User: How can a nanobody grip a mostly helical surface where hydrophobic side chains lie among glutamates, whose charge is costly to bury? My target is a SAM domain-containing protein from Papilionoidea.

Target: MGSLNIAEWSPDQVAEWLSGLGPTVASYVPALRQRGLNGSKLLTLRCDDLEYLGIHIIGHQELLLEAVEHLRNFVRNFRFS

Starting nanobody: QVQLVESGGGLVQSGDSLRLSCTASGRTFDIFLMGWYRQAPGKRRELVADISYKGRADYADSVKGRFTISRDNTKDTVYLQMNSLKPEDTAVYYCNANLISSPKQYWGKGTQVTVSS

Folding the sequences together gives this model.
Amino acid sequence: MGSLNIAEWSPDQVAEWLSGLGPTVASYVPALRQRGLNGSKLLTLRCDDLEYLGIHIIGHQELLLEAVEHLRNFVRNFRFS
Amino acid sequence: QVQLVESGGGLVQSGDSLRLSCTASGRTFDIFLMGWYRQAPGKRRELVADISYKGRADYADSVKGRFTISRDNTKDTVYLQMNSLKPEDTAVYYCNANLISSPKQYWGKGTQVTVSS
């Protein structure tokens, strides 16, 4: 799995990934794309970053952070499978 | 590749309850979001409820208080408990899964729910 390097994702690649995480997360994609959210920033997001980026509903922040955690875990498992 | 198999649909009377189930198979560790959509004849498919891996649920306004989504990750199964059914709930109900690794979605074949008055 040499090509799944999230830290190198462009803002367009992050936007494409976010668009597949259900309607709640997808609703934020235009704004996050405009703000230039790339893979390295995606991997370091915290709730205060999401607040700054315009996501003010705590449950929506937590859902996005859950998705990032799940992606990191998926990458670890894929490497060792 | 993920396959989704639904069960639990049927014909019931207004006020009855039904429980839908959807079991995922294949690369199930790749699944982040599971849920239910429905489509009545002549209408667009609409979200009913979805639920994240950790159990964060969301519902359409029309079903809040009557429907409950839940998920058992040890069985890769999502459930929709439908109480106080109304004729307006009549539709084909589709299971849906969204992957974490790519923007792909998977759909079940659907199960018919018919609520007579």

Advisor: It has to cover the hydrophobic groups while leaving the acids water or polar partners. Every structure and binding effect here is computed, with none measured. Numbering is sequential along each chain, with no antibody scheme. Each round mutates the baseline, the best binder so far, and only improvements carry forward.

User: Would S101→F in CDR3 be a gain or a loss for binding?

Advisor: A large predicted loss. The serine rests against target F74, but with phenylalanine the binder has no reliable placement. The ring may need more room than is available.

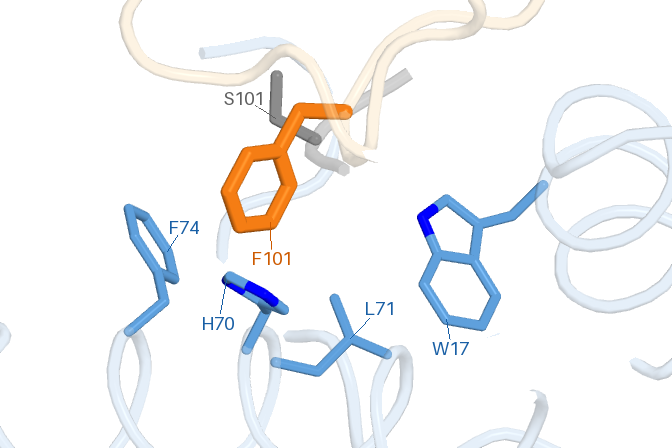
S101→F near target W17, H70, L71 and F74, with the old side chain gray, the new one orange and target residues blue. These views use one predicted model apiece and draw its polar contacts as dashes; the discussion ignores those that don't recur across predictions.

User: Does I100→F, next door, improve affinity?

Advisor: No, predicted affinity drops sharply. The isoleucine nestles among target W17, A67, H70, L71 and F74, with a backbone hydrogen bond to W17. No convincing complex forms with phenylalanine, suggesting that a flat, larger side chain fits poorly.

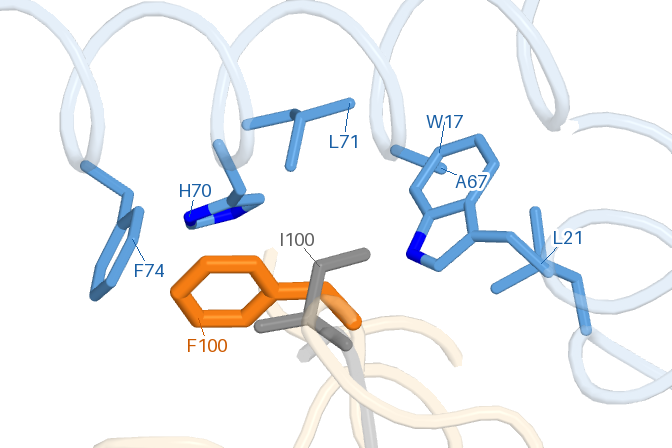
I100→F among target W17, A67, H70, L71 and F74.

User: I only have budget for improvements. Does K54→G with N98→R qualify?

Advisor: It doesn't; modelled binding goes down. In CDR2, glycine keeps the backbone hydrogen bond to target E66 but gives up lysine's packing there and its salt bridge to target E69. Binder Y53 also loses its backbone bond to target E66. In CDR3, position 98 shifts from target G20 to G22. This round cannot separate the two mutations.

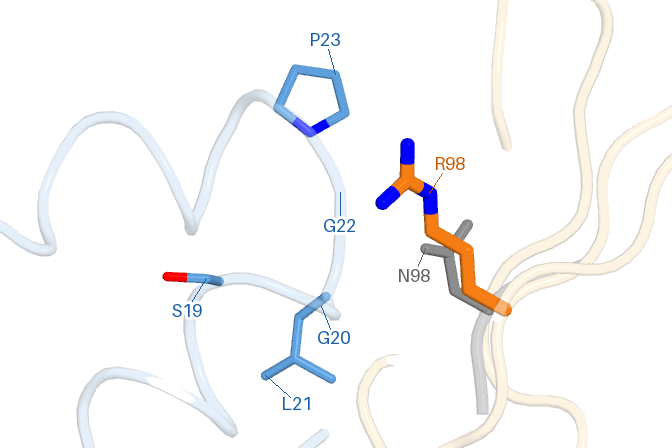
N98→R beside target G20, L21 and G22.

User: Is K54→R with S102→W predicted to improve on the baseline?

Advisor: No, a step backward. Arginine keeps the contacts with target E66 but, despite its charge, loses the bridge to target E69. In CDR3, the serine grazes target W17, whereas tryptophan leans on target E16. The missing bridge may matter, though either mutation could be responsible.

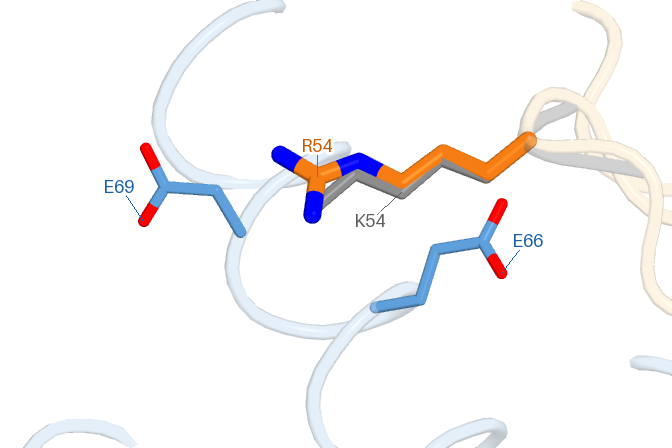
K54→R near target E66 and E69.

User: Does R56→I with A57→T lose or gain affinity?

Advisor: It gains predicted affinity and becomes the baseline. In CDR2, isoleucine preserves arginine's packing on target E62 and L63 while shedding salt bridges to target E62 and E66. Position 57 has no lasting target contact either way. A compact hydrophobe may suit the target's leucine, but neither mutation is isolated.

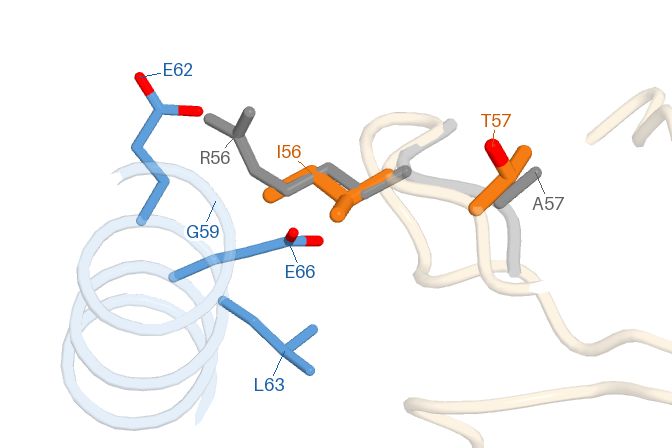
R56→I and A57→T with target E62, L63 and E66.

User: Would Y53→V in CDR2 be a gain or a loss?

Advisor: A large computed loss. The backbone hydrogen bond to target E66 survives, but the ring's contact with target H70 goes. Binder F32 also leaves target L21, while binder L47 meets target P23. Valine seems too short to replace the ring.

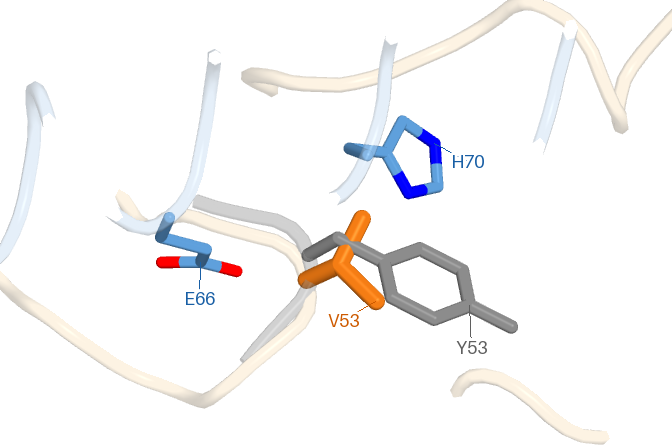
Y53→V near target E66 and H70.

User: Does N98→R alone improve affinity?

Advisor: Yes, predicted affinity improves, and R98 joins I56 and T57 in the baseline. Asparagine lies against target G20 and arginine against target G22, where a longer chain may better cover the exposed backbone. This points toward K54→G as the earlier liability, although the baseline differs.

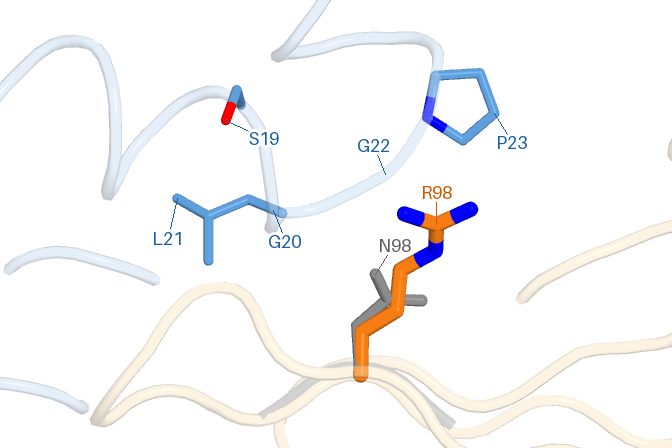
N98→R along the target stretch from S19 to P23.

User: Does I56→Y with L99→I earn a place in my budget?

Advisor: It doesn't; expected binding is about flat. Tyrosine keeps target L63 and trades target E62 for G59. In CDR3, leucine only brushes target G20 and L21, and isoleucine just the latter. The baseline retains I56 and L99.

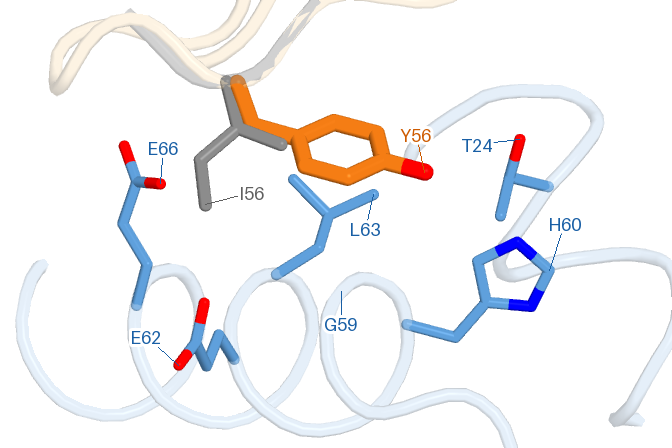
I56→Y near target G59, E62 and L63.

User: Is I100→L an improvement on the baseline?

Advisor: No, a long predicted step backward. Isoleucine's seat between target W17 and F74 gives way to no dependable binding arrangement. These side chains are isomers, so the position of the branch probably matters.

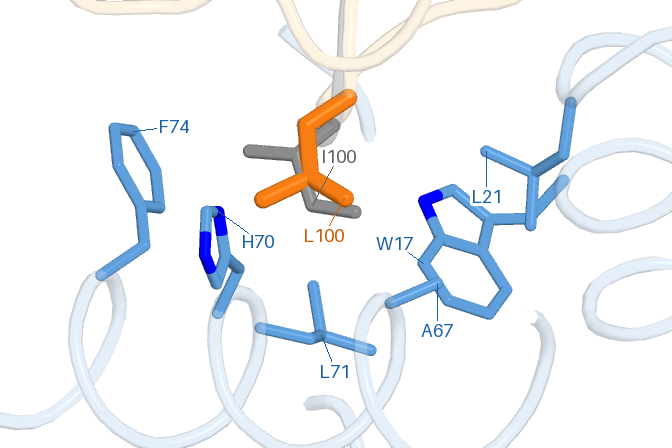
I100→L among target W17, A67, H70, L71 and F74.

User: Does F32→K in CDR1 lose or gain affinity?

Advisor: It loses a great deal of predicted affinity. Phenylalanine spans target L21, L63, E66, A67 and H70, while the lysine variant cannot be placed with confidence. Burying a charge there is probably costly, even beside a glutamate.

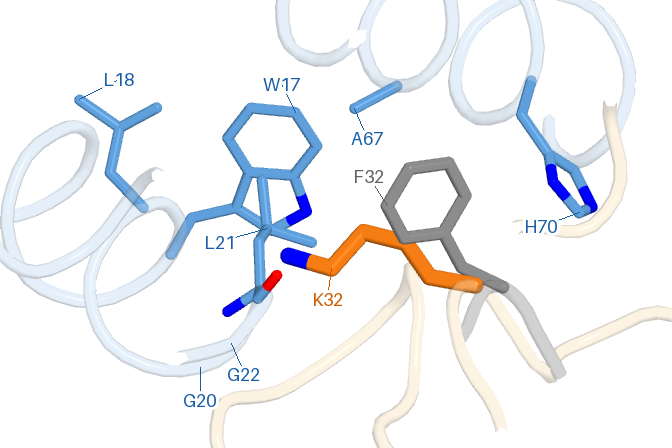
F32→K, laid onto the earlier design's pose, near target L21, A67 and H70.

User: Would I100→V be a gain or a loss?

Advisor: A modelled loss. Valine keeps the backbone bond to target W17 and packing on target W17, H70 and L71, but misses A67 and F74 there. Binder P103 also loses target E16. Valine branches like isoleucine, which may preserve the placement, but being a carbon smaller it apparently underfills the site.

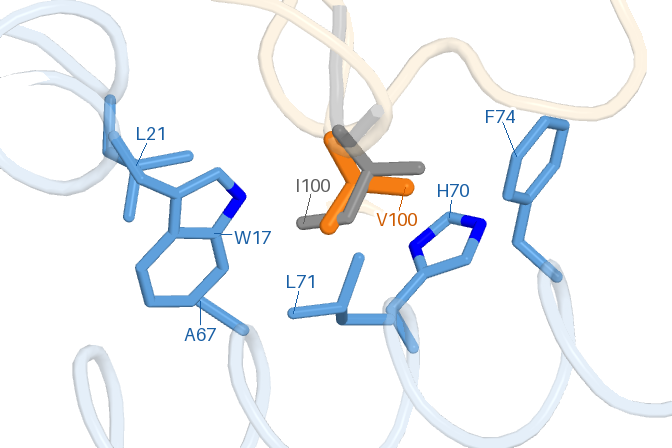
I100→V among target W17, A67, H70, L71 and F74.

User: Does F29→R in CDR1 improve affinity?

Advisor: No, computed affinity drops. Phenylalanine lies against target F74, whereas arginine only skims target H70. Losing the contact between aromatic rings is the likely cost.

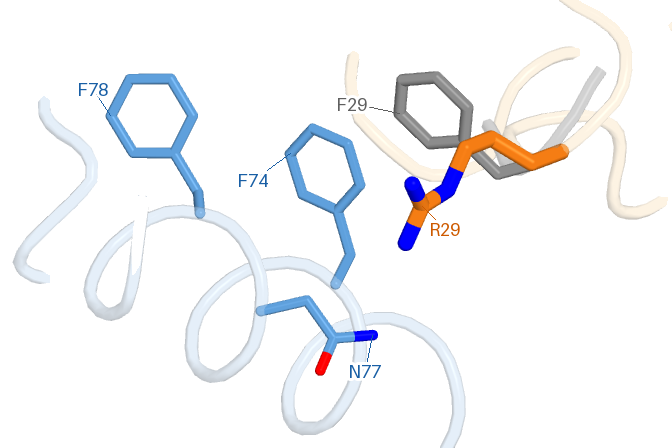
F29→R near target F74, N77 and F78.

User: Does D30→H, also in CDR1, qualify for the budget?

Advisor: It doesn't; predicted binding goes down. Both residues touch target F74, but with histidine, binder Y53 loses its packing on target H70 and binder P103 loses target E16. The harm may be indirect, through a shift in the loops.

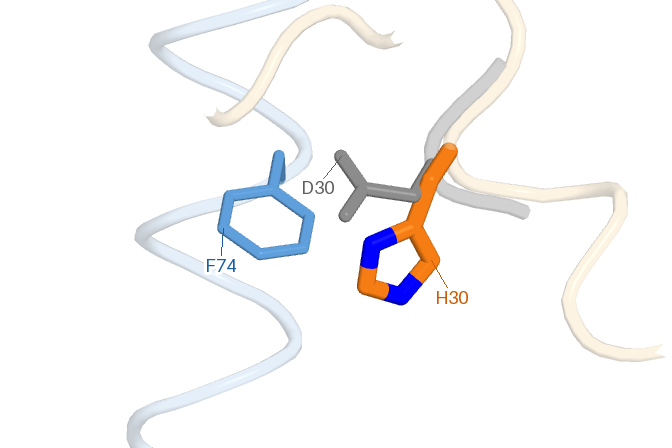
D30→H beside target F74.

User: Is R98→K predicted to be an improvement?

Advisor: No, roughly equal, so arginine stays. Both rest on target G22, suggesting that either long, positively charged side chain serves.

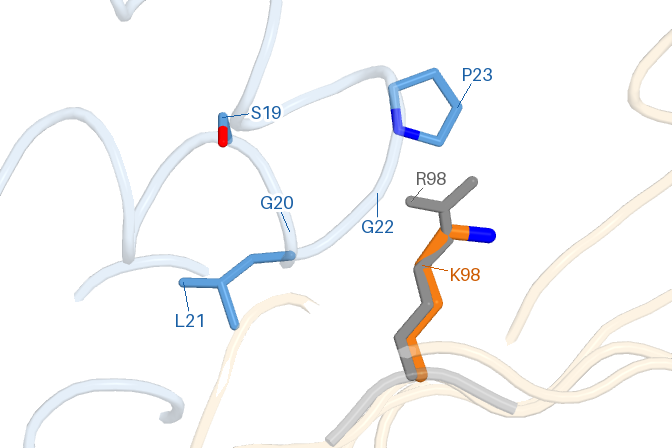
R98→K near target G20, G22 and P23.

User: Does F32→Y with P103→K lose or gain affinity?

Advisor: It loses heavily in the prediction, with no trustworthy complex. In the baseline, phenylalanine covers the patch around target L21 and A67, and the CDR3 proline meets target E16. A buried hydroxyl or a loop loosened by losing proline could each explain it.

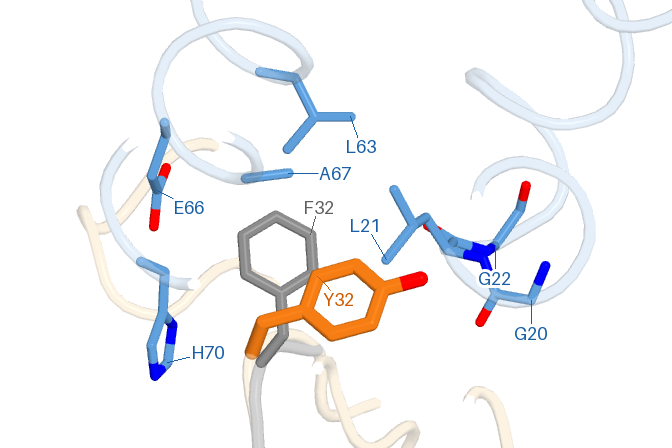
F32→Y, laid onto the earlier design's pose, near target L21, L63, E66, A67 and H70.

User: Would L33→V with D50→E be a gain or a loss?

Advisor: A large predicted loss, leaving the binder's placement uncertain. The CDR1 leucine only grazes target L21 and G22, and the CDR2 aspartate hardly reaches target P23. Such faint contacts don't explain the result.

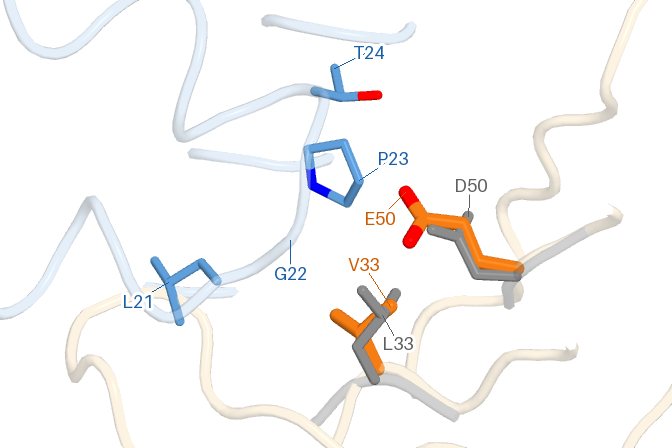
L33→V and D50→E, laid onto the earlier design's pose, near target L21, G22 and P23.

User: Does I56→R with R98→N improve affinity?

Advisor: No, expected affinity falls steeply. Arginine at 56 keeps the packing on target E62 and L63 and adds a salt bridge to that glutamate. Asparagine at 98 replaces firm contact on target G22 with light touches on G20 and G22. Only T57 now differs from the start, so it seems unlikely to explain the earlier gains alone.

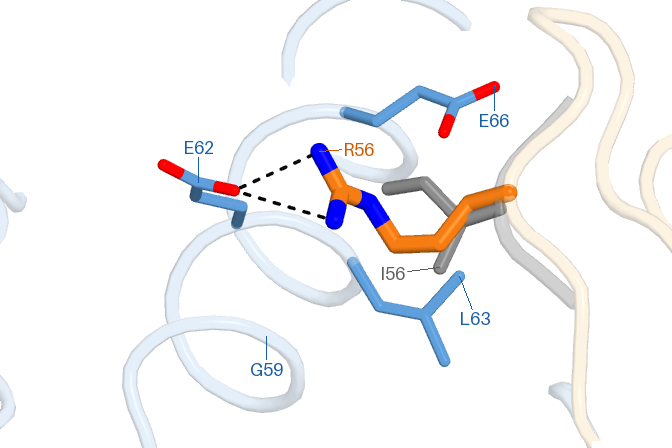
I56→R near target E62, L63 and E66.

User: Which design is best overall?

Advisor: The one carrying R56→I, A57→T and N98→R. It is predicted to bind better than the start, with a confidently modelled interface.

Its sequence: QVQLVESGGGLVQSGDSLRLSCTASGRTFDIFLMGWYRQAPGKRRELVADISYKGITDYADSVKGRFTISRDNTKDTVYLQMNSLKPEDTAVYYCNARLISSPKQYWGKGTQVTVSS

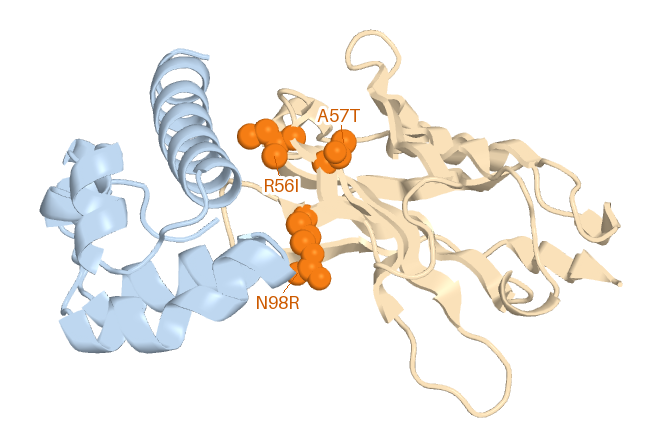
The whole final complex, target pale blue and binder pale orange, with side chains that differ from the start as orange spheres.

User: What does this target want from a binder?

Advisor: The predictions favor a closely fitted hydrophobic center: isoleucine at binder 100 against target W17, A67, H70, L71 and F74, and phenylalanine at binder 32 reaching target L21 and L63. Around it, they favor binder F29, D30 and a small S101 by target F74, and the ring of binder Y53 on target H70.

Along the acidic edge, binder S52, Y53 and K54 hydrogen bond to target E66, and the lysine's bridge to target E69 looks worth keeping. Binder 56 appears to need no salt bridge, with isoleucine or perhaps tyrosine packing on target L63. Binder 98 does well with arginine or lysine over target G22.

The predictions argue against reshaping binder I100, adding a ring at 101, shrinking 53 to valine or putting positive charge at 29 or 32. Treat binder L33 and D50 cautiously too, since changing both is costly despite their faint contacts.